Q: A histidine sits at the end of a helix on the target, the ribosome-associated translation inhibitor RaiA from Alphaproteobacteria. How does a 79-residue minibinder meet that site?

Target sequence: MTIPLEIHFHGLEKSDAVENRIREKFAKLERHFDRMSHCRVVVEAPHRSPQKPKVFQVKIEISVPGRQALVITQEREGTKANEDLSLAIRDAFEAAQRHVDAMAEKLSSRVKSERGRRRPKPDTQADL

Starting binder: SEEDDLEVFLTLLLIAYQLFGGDPDALEAFMLGGDAPAVRRFNSPRSRRFNRRMLRRSPRARRIFRRLVRAMRAARAAQ

Modelled complex:
């Protein structure tokens, strides 16, 4: 009754500590929701640029039978690879709060636009 | 921890939105354990018990859940 969990490292070395943290976070989710068919986590260092800070991306893909996968992507800017990666993983699993807030705000903005259907003011970008 | 539990609850809410984003009644039934045909195959006794506990004990979980459902209903009504 264990949901398959895949963990992939792209552009950085595999870390047992990072892998264990991902497994711990997923186990908490699995304890409370057992209708997932598969979970895939990709930990990736972005393509490096001498002019850009290091940004680590964590992508969490949760599959439920009969539906497109839910994908959560979180990035974290950092200067210390191991510490920044650990924070990026924590941030990715904590990102649900921000995604729900953004979703609710997007829906509220759509309702205001559809209900009001007001033309932008022609004279300025006064709307802030 | 309580922060960890909220994280799990909100992840479940995202999954519910992915499944039922156009139907706030189905989303509520999924989260609270309703017996509607649209949600039956995705319903989980584990998630139902957990979600009910979170909504009973966490003002923050209640506030976020109600805001999303209210926004979904308002969006449906405006179409």
């Amino acid at each position: 009754m264990t949901i398959p969990l895949e963990i992939h490292f792209h552009g950085l070395e595999k870390s047992d500590a990072v892998e264990n943290r991902i497994r711990e976070k997923f186990a908490k989710l699995e304890r409370h929701f057992d209708r997932m068919s598969h979970c895939r986590v990709v930990v990736e260092a972005p393509h490096r640029s001498p002019q850009k800070p290091k940004v680590f991306q964590v992508k969490i893909e949760i599959s439920v039978p009969g539906r497109q996968a839910l994908v959560i992507t979180q990035e974290r800017e950092g200067t210390k690879a191991n510490e920044d990666l650990s924070l990026a993983i924590r941030d990715a699993f904590e990102a649900a709060q921000r995604h729900v807030d953004a979703m609710a705000e997007k829906l509220s903005s759509r309702v205001k636009s559809e209900r009001g259907r007001r033309r932008p003011k022609p004279d300025t970008q006064a709307d802030l | 921890s309580e922060e960890d539990d909220l994280e799990v609850f909100l992840t479940l809410l995202l999954i519910a939105y992915q499944l039922f984003g156009g139907d706030p009644d189905a989303l509520e039934a999924f989260m609270l354990g309703g017996d509607a045909p649209a949600v039956r195959r995705f319903n989980s006794p584990r998630s139902r018990r957990f979600n009910r506990r979170m909504l009973r004990r966490s003002p923050r979980a209640r506030r976020i859940f109600r805001r999303l459902v209210r926004a979904m209903r308002a969006a449906r009504a405006a179409q």

A: The histidine is the target's H32, contacted by the binder's first and third helices. The first also lies against the target's L29, F33, A96 and V100, a binder loop passes D34, R35 and R67, and the fourth helix follows the target from Q97 to V111. All structures and binding outcomes here are computed predictions, with no assay behind them.

Q: Each trial mutates the incumbent, the best binder so far. The first is N43→L, at a loop residue whose backbone hydrogen-bonds to the target's R35. What happens?

A: The modelled interaction gets much weaker, and no reliable pose emerges. Leucine has the same backbone atoms, so the loop may need asparagine to hold its shape.

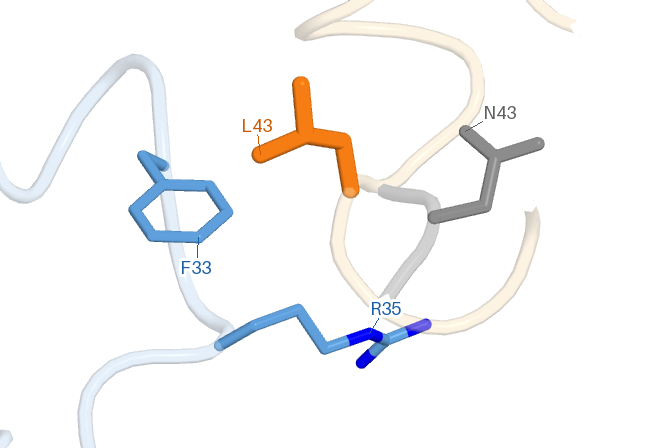
N43→L laid onto the incumbent's pose near F33 and R35, with the old side chain gray, the new one orange and target residues blue. These views use one predicted model apiece and draw its polar contacts as dashes; a bond that most other predictions lack is treated as absent in the text.

Q: Next come L14→D and S47→N. L14 rests on the target's L70, I72, A96, H99, V100 and M103, and S47 shares a backbone-to-backbone hydrogen bond with H32.

A: The pair underperforms badly in silico and cannot be placed with confidence. Burying a charge in that largely nonpolar patch is a likely cost, though the mutations are not separated.

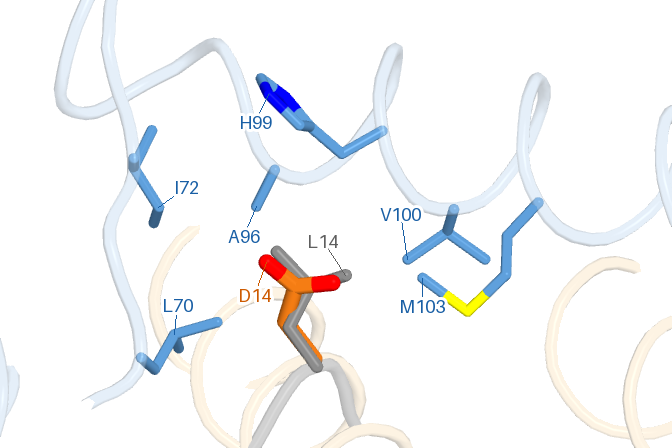
L14→D laid onto the incumbent's pose among the target's L70, I72, A96, H99, V100 and M103.

Q: What about F42→T with R46→D? F42 lies against the target's V64 and R67, and R46 against H32.

A: The predicted interaction is far weaker, with no dependable pose. Threonine offers much less surface than the ring, and aspartate brings a negative charge near the target's D34; either could matter.

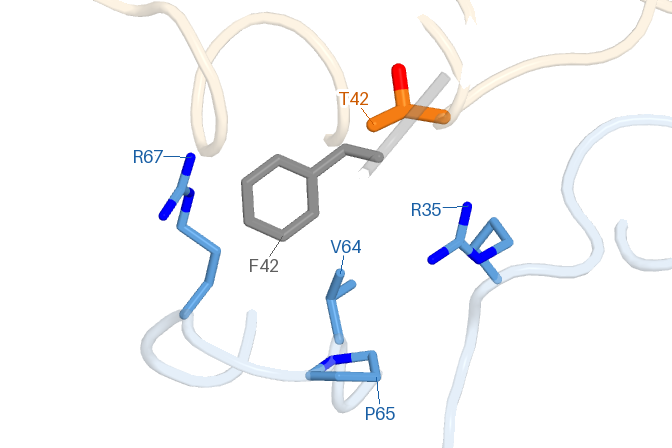
F42→T beside the target's R35, V64, P65 and R67.

Q: In the fourth helix, R60 hydrogen-bonds to the target's Q97 and L68 touches A104. How do R60→F and L68→K fare?

A: They fall far behind in silico, leaving the binder's position uncertain. Phenylalanine cannot make that hydrogen bond and lysine puts charge on a nonpolar contact, but their shares of the loss are unknown.

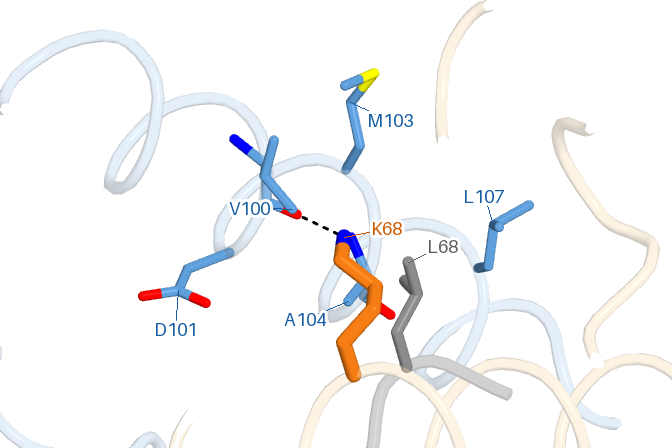
L68→K facing the target's V100, D101, M103, A104 and L107.

Q: F50 leans on the target's H32. What does F50→M do?

A: It weakens the modelled interaction. M50 still touches H32 and hydrogen-bonds to it through its backbone, but S47 loses its bond to H32 and F42 leaves V64. A rigid ring may seat this region better than a flexible chain.

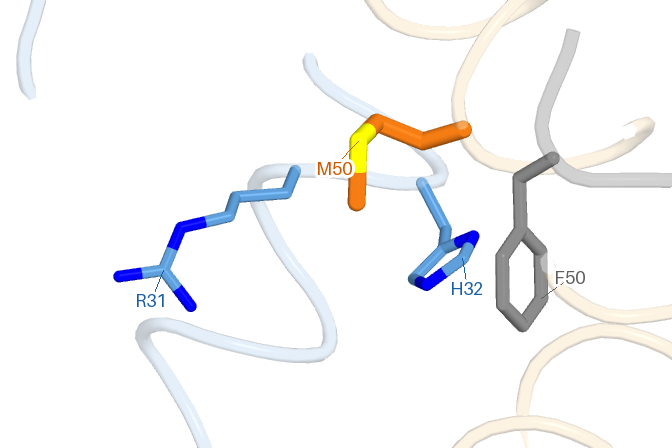
F50→M next to the target's R31 and H32.

Q: And A71→S, where the alanine touches the target's L107?

A: The prediction hardly moves. Serine keeps L107 and also reaches A104, so another small residue seems to fit. The incumbent retains alanine.

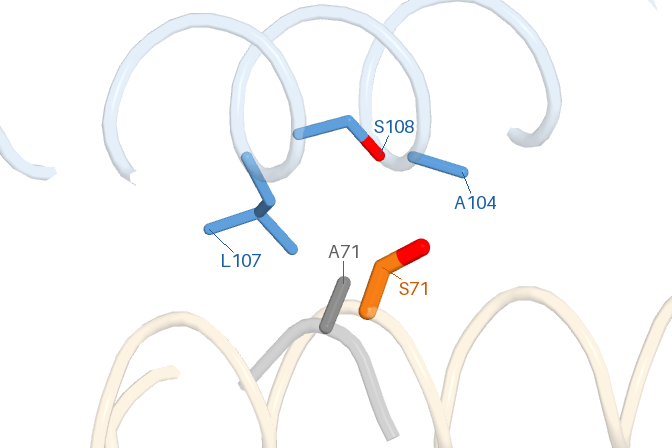
A71→S near the target's A104, L107 and S108.

Q: Farther along, A74 meets the target's V111. What comes of A74→V?

A: It performs about level in silico and is not kept. Valine touches only V111 too, so the extra bulk apparently finds nothing new to cover.

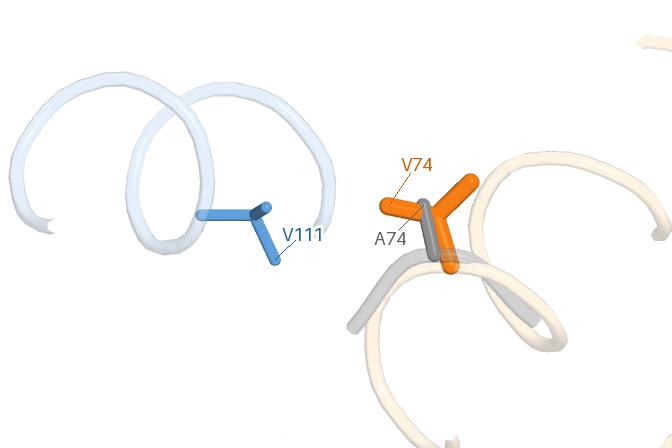
A74→V opposite the target's V111.

Q: The next trial is R46→N alone, replacing an arginine that rests on the target's H32.

A: The modelled interaction is essentially unchanged, and arginine stays. Asparagine only grazes R31 and H32, which suggests that close packing here is dispensable.

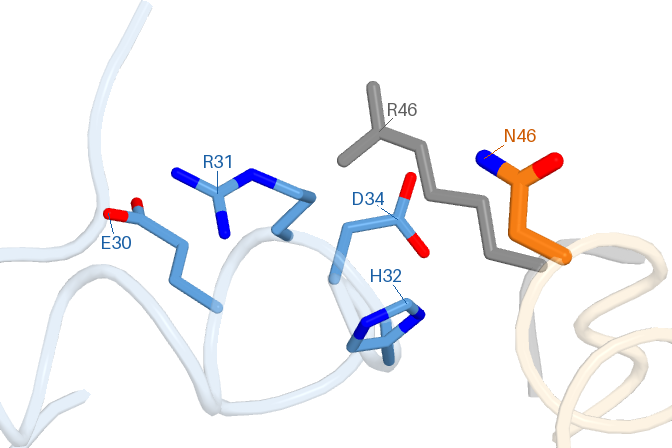
R46→N near the target's E30, R31, H32 and D34.

Q: How about L14→M with F30→V? L14 occupies the patch around the target's A96 and V100, while F30, in the second helix, contacts F33.

A: Together they underperform in silico. M14 keeps I72, A96, H99 and M103 but loses L70 and V100, and V30 makes no lasting target contact. The hydrogen bonds from Q18 to the target's Q68 and from S47 to H32 also go. Poorer filling at either position could be responsible.

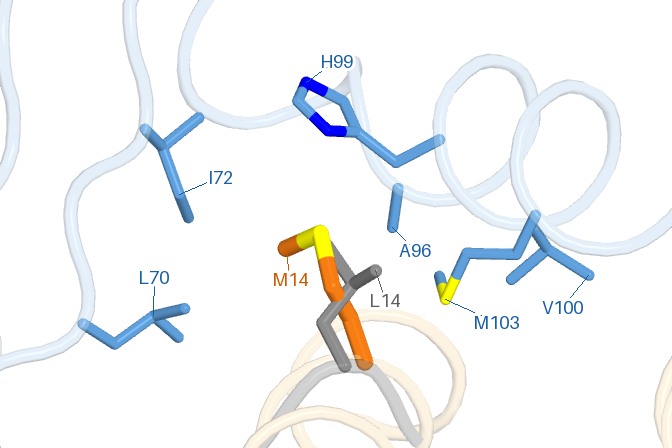
L14→M among the target's L70, I72, A96, H99, V100 and M103.

Q: F42→E puts an acid where the ring lies on the target's V64 and R67. The result?

A: The modelled interaction gets much weaker. E42 forms a salt bridge with R67, but the packing on V64 and R67 disappears, as does the S47 bond to H32. Along with the threonine trial, this suggests a need for broad nonpolar surface that a charge pair cannot replace.

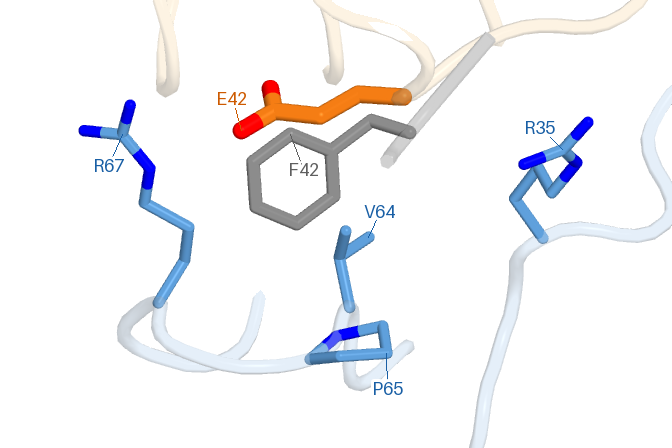
F42→E beside the target's R35, V64, P65 and R67.

Q: In the same loop, S44 hydrogen-bonds to the target's D34. What follows from S44→V?

A: Little changes in silico, so serine remains. Valine gives up the bond and settles against F33, perhaps an even trade.

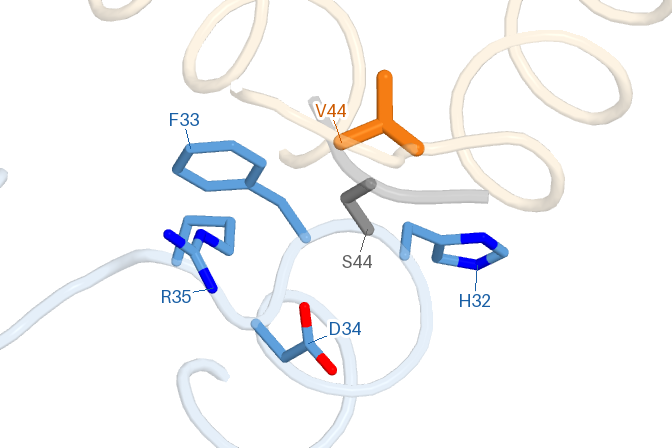
S44→V near the target's H32, F33, D34 and R35.

Q: R41, also in that loop, only brushes the target's R35. What about R41→G?

A: The variant underperforms in silico, although G41 gains a backbone hydrogen bond to R35. The contacts do not explain this; glycine may leave the loop too flexible.

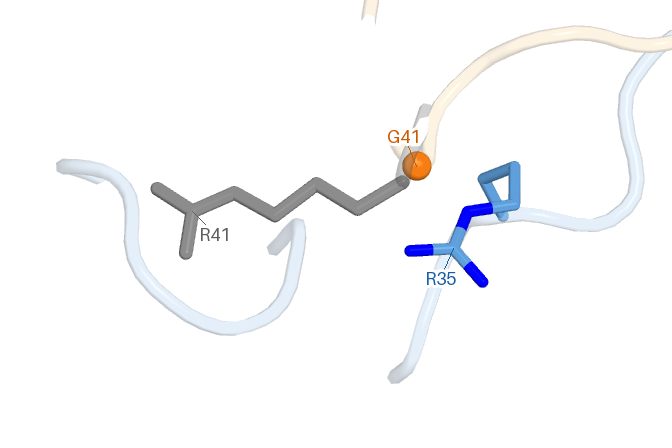
R41→G beside the target's R35.

Q: Now R53→M with R67→K. The binder's R53 is just within reach of H32, and its R67 touches the target's A104 and forms a salt bridge with D101.

A: The pair roughly ties the incumbent in silico and is not adopted. M53 has no consistent target contact, while K67 keeps both of arginine's contacts, so either positive side chain seems to serve.

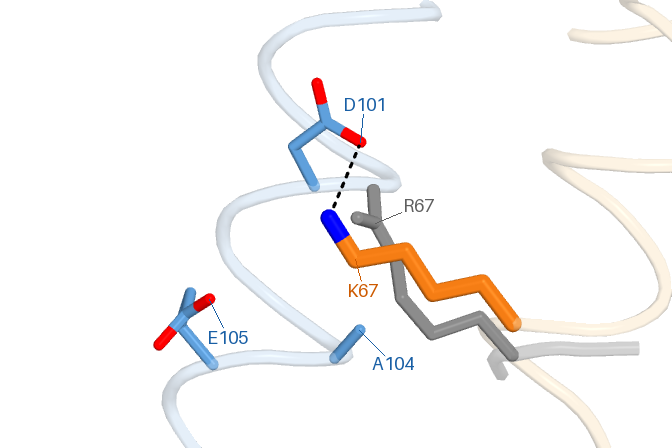
R67→K near the target's D101, A104 and E105.

Q: L19, in the first helix, lies against the target's R67. How does L19→E turn out?

A: The modelled interaction weakens. Glutamate keeps the contact and adds a salt bridge, but S47 loses its bond to H32. As at position 42, pairing with this arginine may be worth less than a nonpolar side chain beside it.

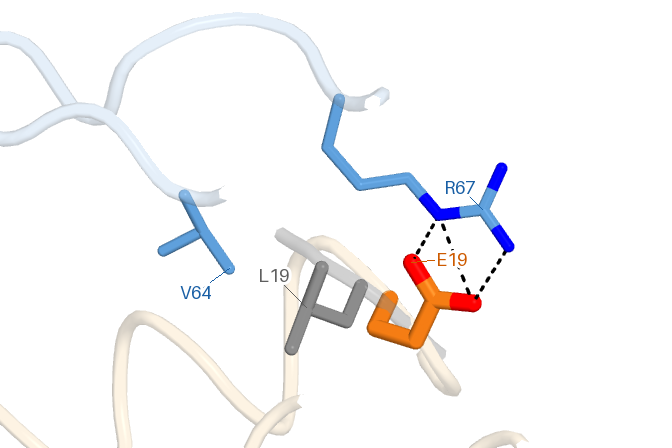
L19→E next to the target's V64 and R67.

Q: What of S47→T, at the serine whose backbone bonds to that of the target's H32?

A: It outperforms in silico and becomes the incumbent. T47 now bonds to the H32 backbone through its side chain. Elsewhere, I15 takes over the L70 contact from L14, and Q18 loses its bond to Q68. The branched side chain may hold its hydroxyl in a more favorable position.

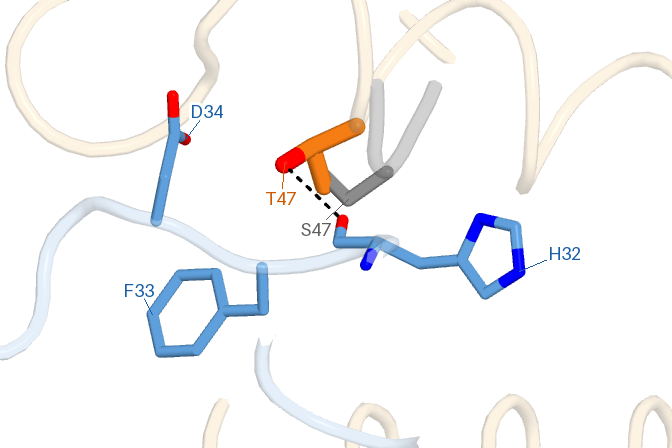
S47→T beside the target's H32, F33 and D34.

Q: Next are T11→I and R41→E. T11 touches the target's L29. In this incumbent, R41 bonds through its backbone to R35 and sits near the like-charged R67 of the target.

A: The modelled interaction gets stronger, and both mutations carry forward. I11 stays on L29, E41 keeps the backbone bond without the repulsion, and Q18 bonds to the backbones of Q68 and A69. A more hydrophobic contact and a better charge match are both plausible causes, but neither is isolated.

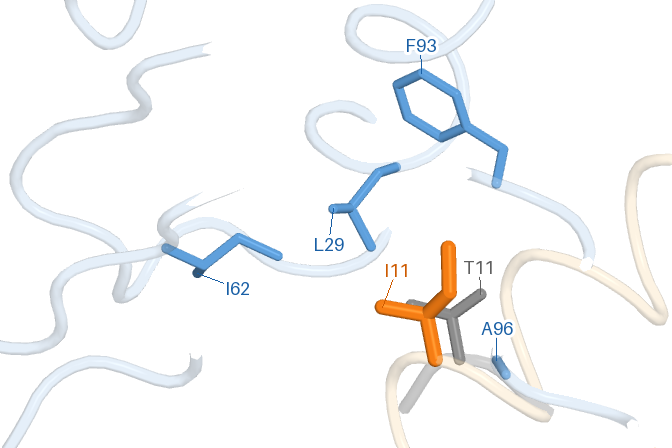
T11→I among the target's L29, I62, F93 and A96.

Q: I64 rests on the target's Q97 and V100. What happens with I64→R?

A: This variant outperforms in silico and takes over as incumbent. R64 preserves both contacts and adds a salt bridge with D101, although R60 loses its bond to Q97. Arginine's long stem probably does the isoleucine's packing while its tip reaches the acid.

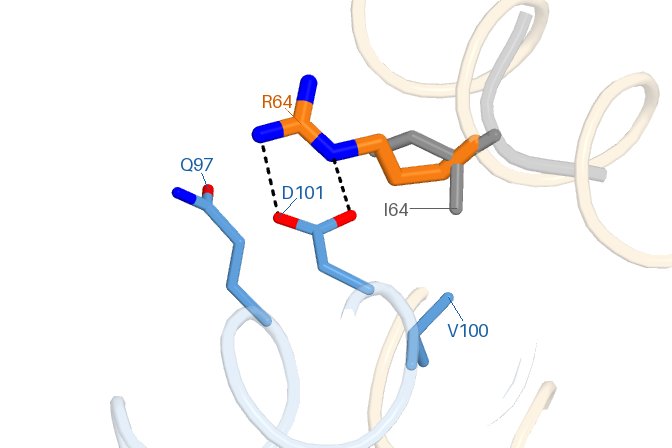
I64→R near the target's Q97, V100 and D101.

Q: And E7→K with V8→Q? E7 touches the target's F93 and pairs with K25, but lies near the like-charged E94. V8 sits against K28, L29 and H32.

A: The modelled interaction weakens sharply, and both are discarded. K7 pairs with E94 but abandons K25 and F93. Q8 keeps valine's contacts and hydrogen-bonds to the L29 backbone. The cost could be the lost E7 contacts, a polar group against L29, or both.

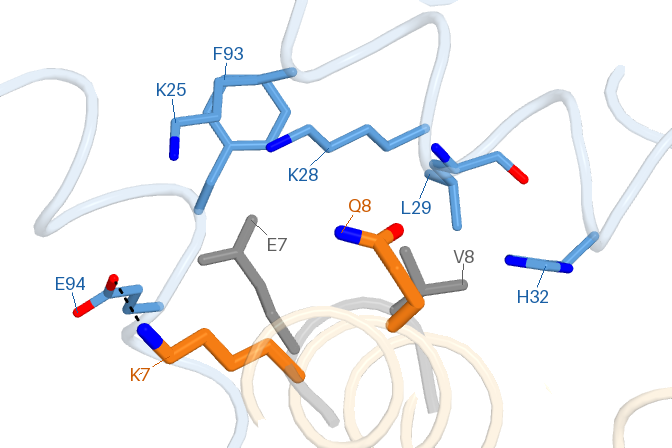
V8→Q and E7→K near the target's K25, K28, L29, H32, F93 and E94.

Q: Which design comes out best?

A: The one carrying T11→I, R41→E, S47→T and I64→R. It far outperforms the starting binder in silico, and its interface is predicted with confidence.

Final binder: SEEDDLEVFLILLLIAYQLFGGDPDALEAFMLGGDAPAVREFNSPRTRRFNRRMLRRSPRARRRFRRLVRAMRAARAAQ

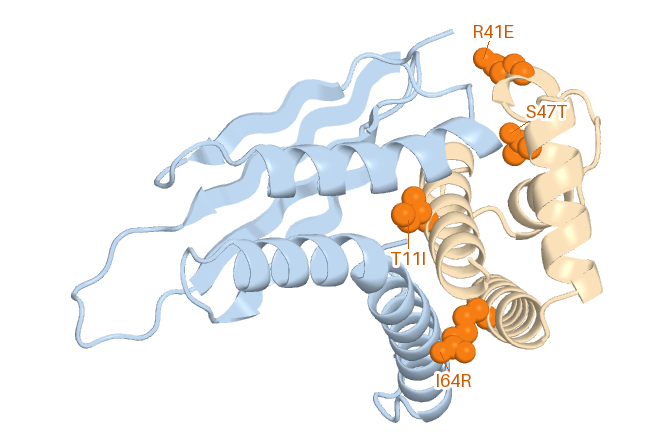
The final complex, with the target pale blue, the binder pale orange and side chains that differ from the start as orange spheres.

Q: So what does this target want from a binder?

A: The predictions favor a nonpolar face on the first helix: V8 and I11 on the target's L29, L12 and I15 on F33, and L10, L13, L14 and Y17 along A96 to M103. Several of these positions go untested, so their roles rest on contacts alone. Near the target's V64 and R67, the predictions favor F42 and L19, with N43 retained in the loop. At H32 they favor the ring of F50 and a threonine at 47 that bonds to the backbone.

Charge appears most useful where it preserves nonpolar packing. The binder's R64 and R67 pair with the target's D101, while D4 and E7 meet K28 and K25. Positions 44, 46, 71 and 74 tolerate the single substitutions tried, without gain.

The predictions argue against trading F42 or L19 for an acid, and against leucine at 43 or glycine at 41. Less certainly, since the evidence comes from paired mutations, they disfavor charge at 14 or 68, lysine at 7 and a polar residue at 8.